# Reading an interface: a minibinder against a TetR C-terminal domain protein

The target is a bacterial protein annotated as containing a TetR transcriptional regulator C-terminal domain of the Proteobacteria type.

Target sequence: MAEPFPATTRQAILVFHFADRIKAELLLASRLLGTLNQLQGLEREGGIRLFLDFLKGLEGEINLGQVQIGDPEMVRIRTVMTGLMGMVESNMLTDIQSHFTWMISIMATYAQRAMEYLVQEKLL

Starting binder, 69 residues: MEELKEKFKDIYRRVKETPKGKVSFELRLEARELEDELVSYAIENDSDETYMQLLKLKIVAKELERKSQ

Predicted starting complex, target first:
Amino acid sequence: MAEPFPATTRQAILVFHFADRIKAELLLASRLLGTLNQLQGLEREGGIRLFLDFLKGLEGEINLGQVQIGDPEMVRIRTVMTGLMGMVESNMLTDIQSHFTWMISIMATYAQRAMEYLVQEKLL
Amino acid sequence: MEELKEKFKDIYRRVKETPKGKVSFELRLEARELEDELVSYAIENDSDETYMQLLKLKIVAKELERKSQ
Repeated sequence: MAEPFPATTRQAILVFHFADRIKAELLLASRLLGTLNQLQGLEREGGIRLFLDFLKGLEGEINLGQVQIGDPEMVRIRTVMTGLMGMVESNMLTDIQSHFTWMISIMATYAQRAMEYLVQEKLL
Repeated sequence: MEELKEKFKDIYRRVKETPKGKVSFELRLEARELEDELVSYAIENDSDETYMQLLKLKIVAKELERKSQ
């Protein structure tokens, strides 16, 4: 596995910020998906619209974080998010929870690596 | 940058004064908004001072999160 980052204090601080922020938002998305799967009819259709609005904001954070994190895995994260939004828009909500779990684990790894760097530099 | 430092001091004081379990939604929102401002400022100005200020805020924000649980 390549470990090209974080390579600088500035990068570590930005990676920590974005990874932590995106992880928190993905955890919320996972909870909302669980609730959404329990809805039916008009309530489910309304829930999908709200969830898509939330996911659009999250996609924006992922895109901004991709620039700052700089790891190739972020390209896969972005691609998966775009696909998930299409599936949600089409009311195809089964078996997509694991994608959120996978993305959460990647963000947790980024946050941990950034934190370890900052501890080594005596900034945490 | 002086304006952002004053906002940080205010947030820091309010977090310190907040007992565990008593975190207001407003304080959480204000902290998040300040994070966004500092991130934008740091990227745009690319100064060590700004990145260190962002790190300080992230530490305070994590303490706020802990108090919210």

The site is mostly helical. Along one stretch, the target presents hydrophobic I13, L14, F16 and F18 among the polar or charged R10, H17, D20, R21 and E25. Its Q68, L118 and the terminal loop residues L123 and L124 extend this surface. The binder meets it with helices 2 and 3 and the loop between them.

All structures here are computed, and the effect of each substitution is inferred from a prediction of the interface rather than measured. Each candidate is made from the working design, the best one so far, and compared with it.

## 1. D46E, L55D and I59T

This candidate is predicted to bind far more weakly. In the starting binder, loop residue D46 forms a salt bridge with target R10. On helix 3, L55 nestles against target I13, L118 and L123, while I59 meets L124.

The model cannot place the variant reliably, so its new contacts are unknown. A charged aspartate among hydrophobic side chains is a plausible culprit, since burying a charge means stripping away its water, but the three effects cannot be separated.

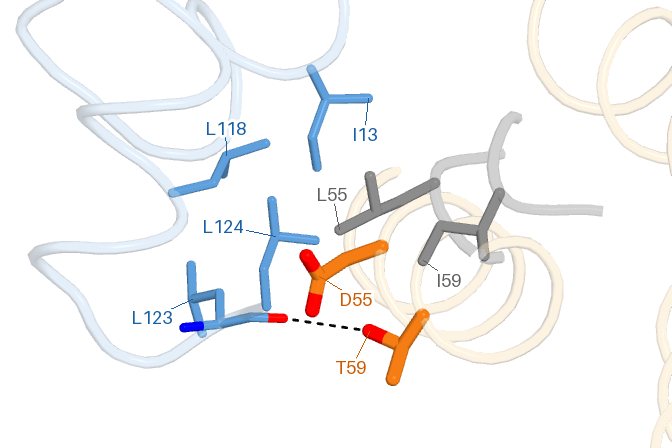
L55D and I59T near target I13, L118, L123 and L124, with old side chains in gray, new ones in orange and target residues in blue. Dashes in these pictures mark polar contacts in a single prediction; the text follows the consensus of the predictions, so the two can differ.

## 2. L54W

Tryptophan comes out far behind in the prediction. Binder L54, on helix 3, rests against target I13, and its replacement leaves no dependable binding arrangement. The large, rigid indole probably cannot fit a space that suits leucine.

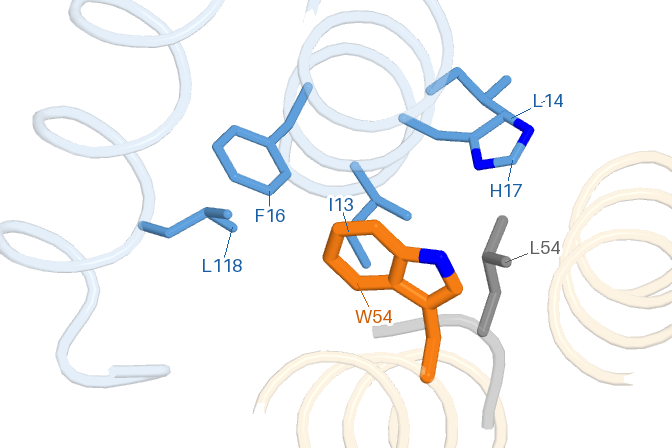
L54W with target I13, L14, F16, H17 and L118.

## 3. L55M

This substitution is predicted to weaken binding greatly. Methionine keeps leucine's contacts with target I13 and L118 but exchanges L123 for L124. Nearby, binder Y51 gains target I13 and loses L14.

These modest shifts do not readily explain so large a loss. Branched leucine may fill the space better than a flexible, unbranched chain, even though both are hydrophobic.

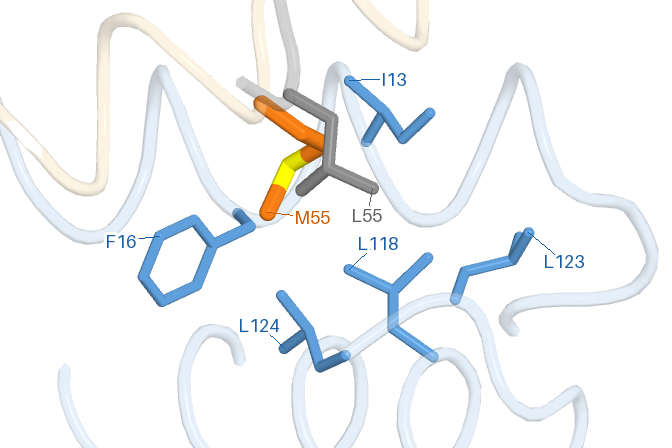
L55M with target I13, F16, L118, L123 and L124.

## 4. D48N

Predicted binding is essentially unchanged, and the starting sequence remains the working design. Binder D48, on helix 3, only grazes target R10, and asparagine makes no lasting target contact. Binder Y51 again loses target L14, which suggests that this loss alone does not explain the previous result.

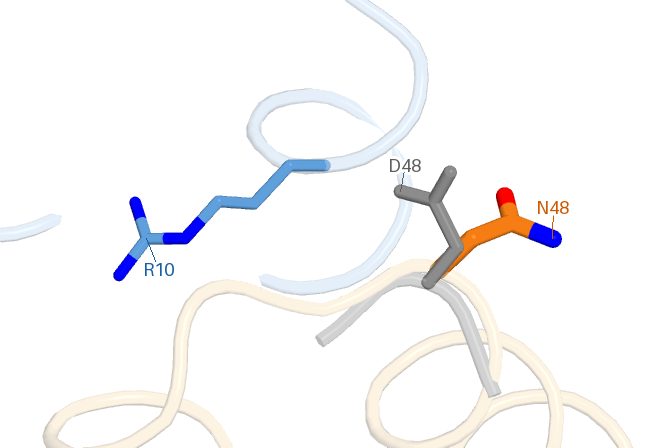
D48N beside target R10.

## 5. V39N, I43Q and I59L

By the model, this candidate is much less likely to bind. On binder helix 2, V39 lies against target H17 and F18, and I43 against L14 and Q68. On helix 3, I59 touches target L124.

No reliable complex emerges for the variant. Replacing two hydrophobic side chains with amides may bury polar groups without hydrogen-bond partners, although no single substitution can be blamed.

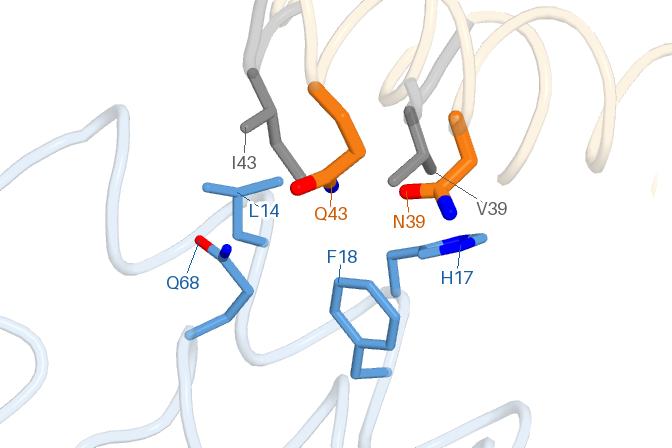
V39N and I43Q with target L14, H17, F18 and Q68.

## 6. K58H

The histidine variant is predicted to bind more tightly and becomes the working design. Binder K58, on helix 3, lies along target F16 and H17, with a hydrogen bond to H17 and a salt bridge to D20. H58 instead sits against F16 and D20 and hydrogen-bonds to D20.

Its neighbours adjust too: binder E35 gains a hydrogen bond to target H17, and binder L55 and K62 both gain contact with F16. The compact ring may allow closer packing around F16 while still giving D20 a polar partner. Giving up a salt bridge need not be costly.

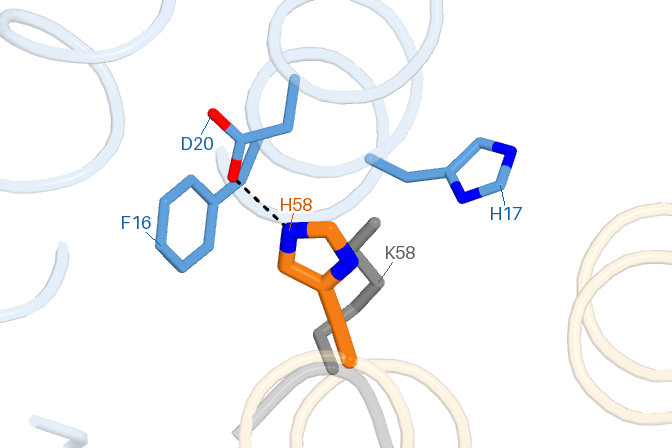
K58H with target F16, H17 and D20.

## 7. E35D, S47T and L54F

Together these are predicted to weaken binding sharply. In the working design, E35 on helix 2 hydrogen-bonds to target H17, loop residue S47 brushes R10, and L54 contacts I13.

The variant's placement is too uncertain to read. Aspartate may be too short to reach H17, and phenylalanine may crowd I13 as tryptophan perhaps does, but neither idea is tested alone.

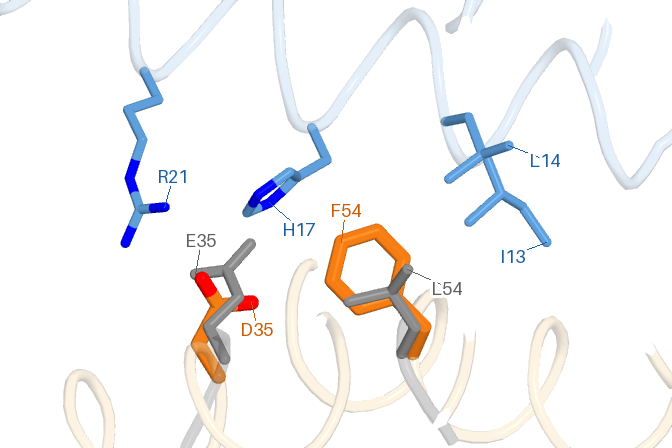
L54F and E35D with target I13, L14, H17 and R21.

## 8. Y51F, I59V and E65A

The prediction puts this candidate far behind. All three positions are on helix 3. F51 retains tyrosine's contacts with target R10 and L14 and adds I13. The shorter V59 scarcely reaches target L124, and position 65 has no persistent contact before or after.

Binder D46 and L55 gain packing against target R10 and L124 respectively, so extra contacts do not guarantee a better prediction. Looser packing at 59 is one possible cause of the loss.

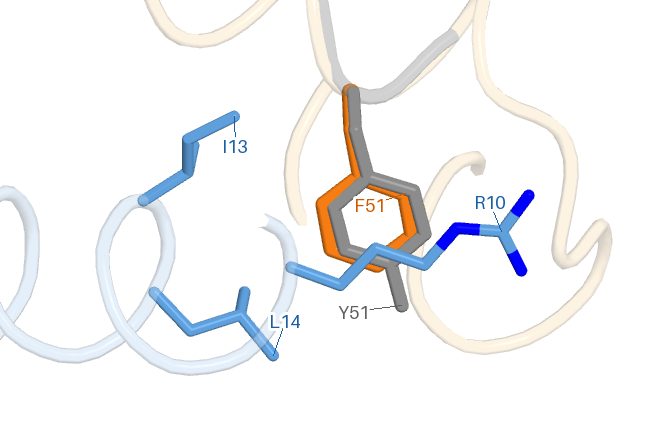
Y51F with target R10, I13 and L14.

## 9. I43K, Y51H and L54I

Binding is predicted to be much weaker, and the model finds no trustworthy arrangement. The original binder residues cover adjoining parts of the target: I43 meets L14 and Q68, Y51 meets R10 and L14, and L54 meets I13. Adding a charge, a smaller polar ring and different branching all at once may disrupt the cover over I13 and L14.

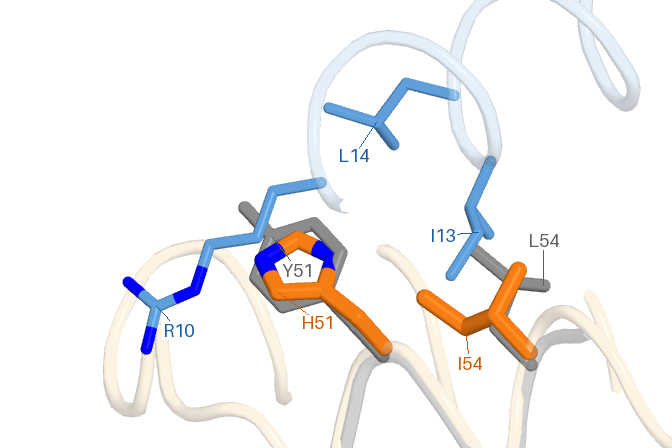
Y51H and L54I, laid onto the working design's pose, with target R10, I13 and L14.

## 10. L55A

With alanine here, the design is far less likely to bind, by the model. In the working design, L55 touches target I13, F16 and L118, whereas the variant has no well-defined docking. A lone methyl group probably leaves a gap. Taken with L55M, this suggests that the position needs both leucine's bulk and its shape.

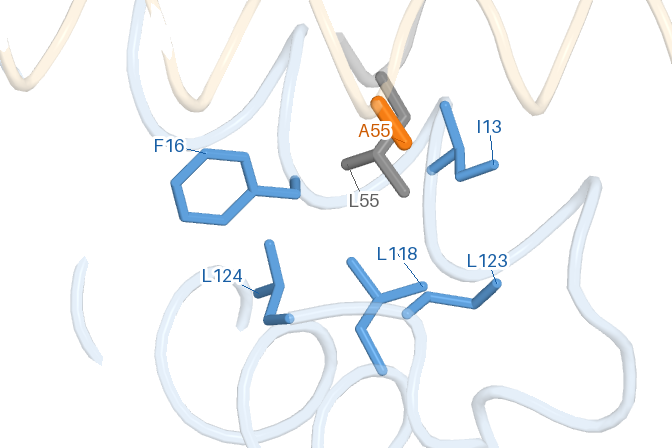
L55A with target I13, F16, L118, L123 and L124.

## 11. Y51F

On its own, Y51F comes out about level in the prediction and is not carried forward. The ring keeps target R10 and L14 and adds I13, so the tyrosine hydroxyl appears dispensable. The loss in candidate 8 therefore more likely comes from I59V, E65A or the combination of substitutions.

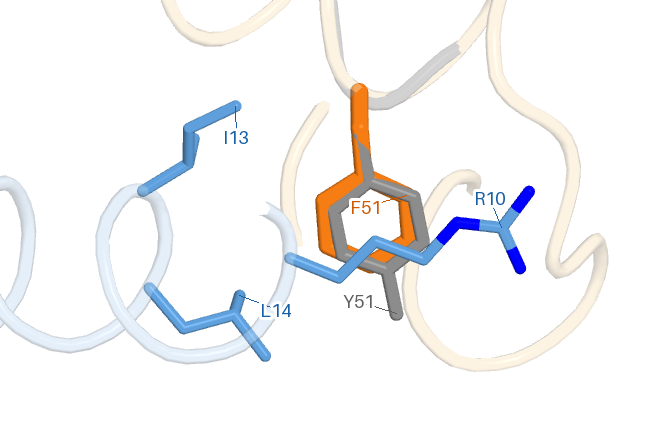
Y51F beside target R10, I13 and L14.

## 12. V15A, E35Q and V39L

These make little difference to predicted binding, and none is kept. Binder position 15, on helix 1, has no stable target contact in either form. Q35 loses glutamate's hydrogen bond to target H17 and only skims H17 and R21, while L39 preserves valine's contacts with H17 and F18. The changes seem tolerated, though opposing effects could cancel.

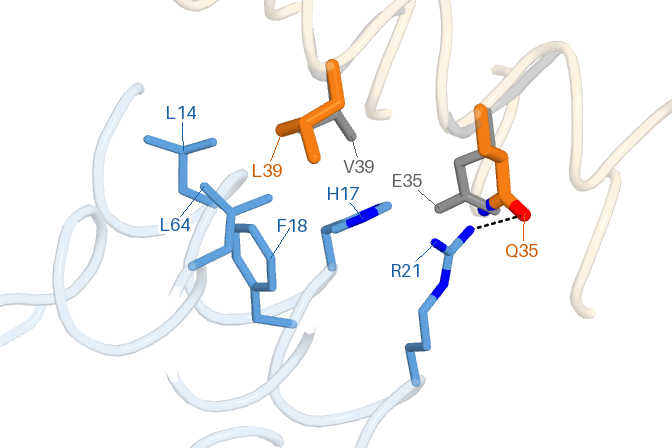
V39L and E35Q with target L14, H17, F18, R21 and L64.

## 13. L54I

The isoleucine variant is predicted to bind more weakly. Both isomers touch target I13, so the contacts alone do not explain it. Isoleucine branches closer to the backbone, which changes its shape and suits a helix somewhat less well. With the aromatic replacements, this points to a close fit for leucine.

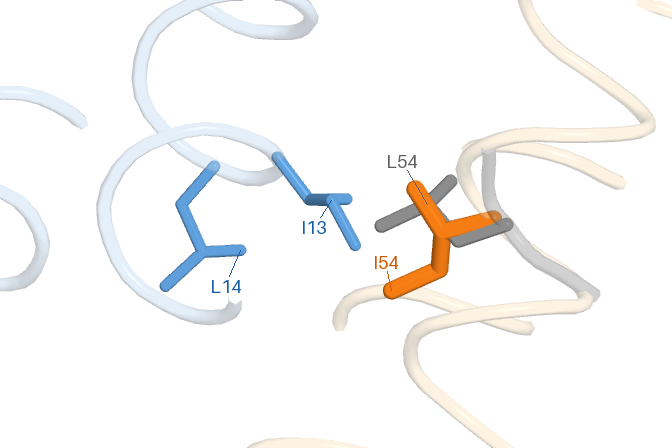
L54I with target I13 and L14.

## 14. I43V

Valine comes out behind in the prediction. Binder I43 reaches both target L14 and Q68, while V43, one carbon smaller, loses L14 and hardly touches Q68. This end of helix 2 appears to need the longer side chain's reach.

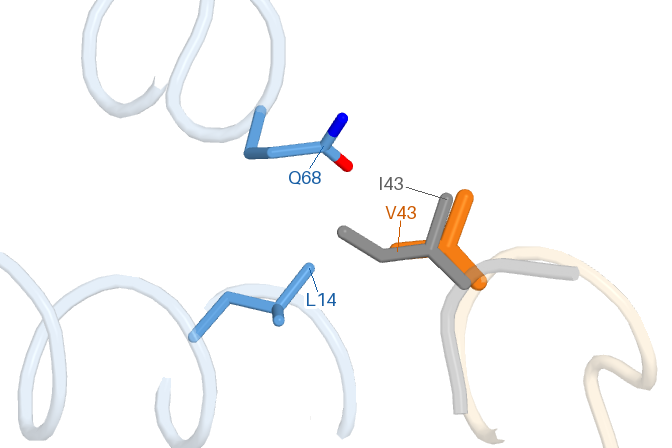
I43V with target L14 and Q68.

## 15. M52I

This helix 3 substitution is predicted to weaken binding. Either side chain contacts target L123, but other contacts shift. Binder L54 and H58 gain packing against target H17, and H58 hydrogen-bonds to it. Meanwhile, binder E35 loses its hydrogen bond to H17 and K62 loses F16.

Both lost contacts are ones that arrive with K58H. Branching near the backbone may nudge the helix away from that arrangement.

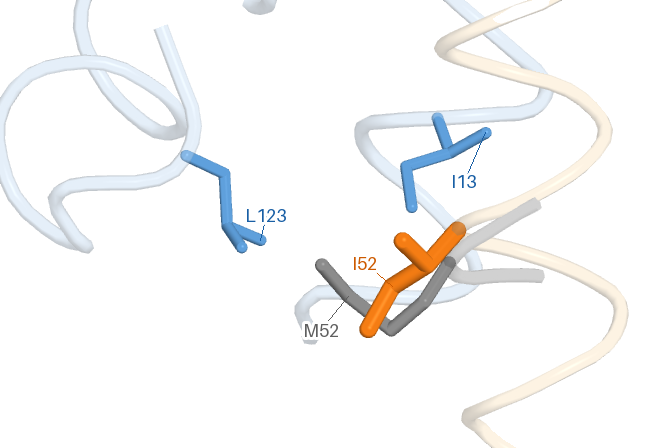
M52I with target I13 and L123.

## 16. D48Y

The model rates this candidate about as likely to bind as the working design, which stays in place. Binder D48 by now forms a salt bridge with target R10, and tyrosine gives it up for a glancing contact with L123. That bridge seems to add little, perhaps because it is exposed to water.

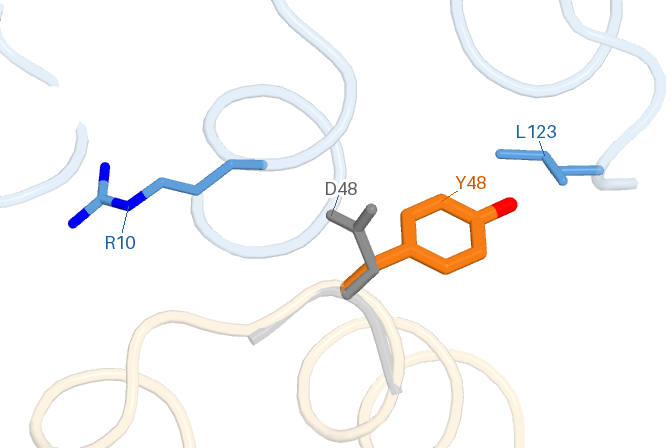
D48Y with target R10 and L123.

## 17. E35Q, I59L and K62R

This combination is predicted to strengthen binding, and all three substitutions enter the working design. Binder Q35 stays against target H17 without the hydrogen bond. L59 keeps target L124, and R62, on helix 3, retains lysine's packing on F16 and salt bridge to D20.

The partners are unchanged, so they do not explain the gain. Arginine's flat, charged end may suit neighbouring aromatic and acidic residues, and leucine may sit better in the helix, but the credit belongs to the set.

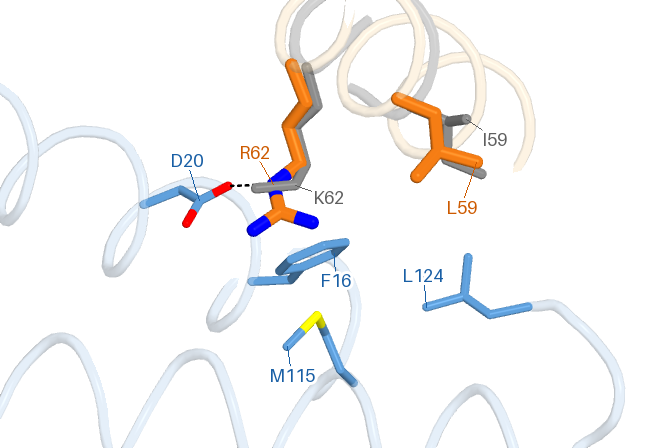
K62R and I59L with target F16, D20, M115 and L124.

## 18. R32E, L55F and H58Q

This candidate falls far behind in the prediction, with no reliable bound structure. Binder R32, on helix 2, lies against target R21 despite their like charges and forms a salt bridge with E25. Glutamate might attract R21 but would repel E25. The other substitutions disturb binder L55, against target I13 and F16, and H58, against F16 and D20. Any of the three could contribute.

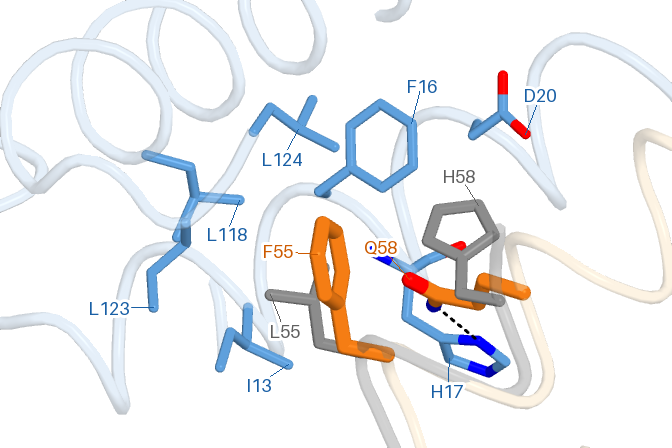
L55F and H58Q with target I13, F16, H17, D20, L118, L123 and L124.

## The final design

The best design overall is candidate 17, carrying E35Q, K58H, I59L and K62R. It is predicted to bind more tightly than the start, and its interface is modelled with confidence.

Final sequence: MEELKEKFKDIYRRVKETPKGKVSFELRLEARELQDELVSYAIENDSDETYMQLLKLHLVARELERKSQ

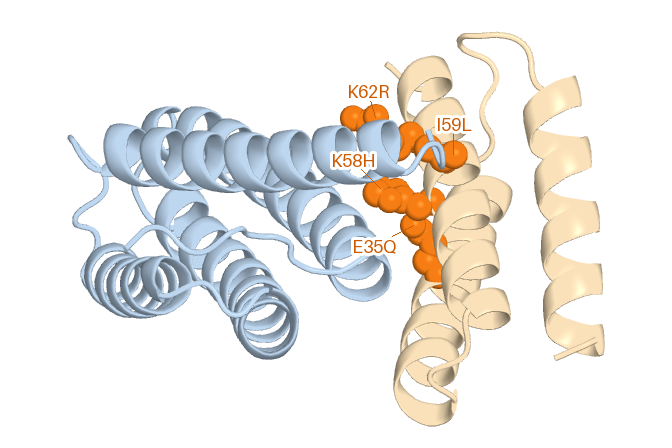
The final complex, with the target in pale blue, the binder in pale orange and the side chains that differ from the start as orange spheres.

## What this target wants

The predictions favor closely fitted hydrophobic side chains around target I13, L14 and F16: leucine at binder 54 and 55, isoleucine at 43, and tyrosine or phenylalanine at 51. Methionine at 52 and leucine at 59 cover target L123 and L124, while an aliphatic residue at 39 meets H17 and F18.

Beside target F16 and D20, they favor side chains that combine packing with polar bonding: histidine at binder 58 and, on evidence from a combined change, arginine at 62. Binder R32, D36 and D46 pair with target E25, R21 and R10, though their individual worth is untested. Binder position 48 is tolerant.

The predictions argue against resizing or reshaping binder L54 and L55, shortening I43 or putting isoleucine at 52. Less directly, they also disfavor placing charged or polar groups in the hydrophobic patch.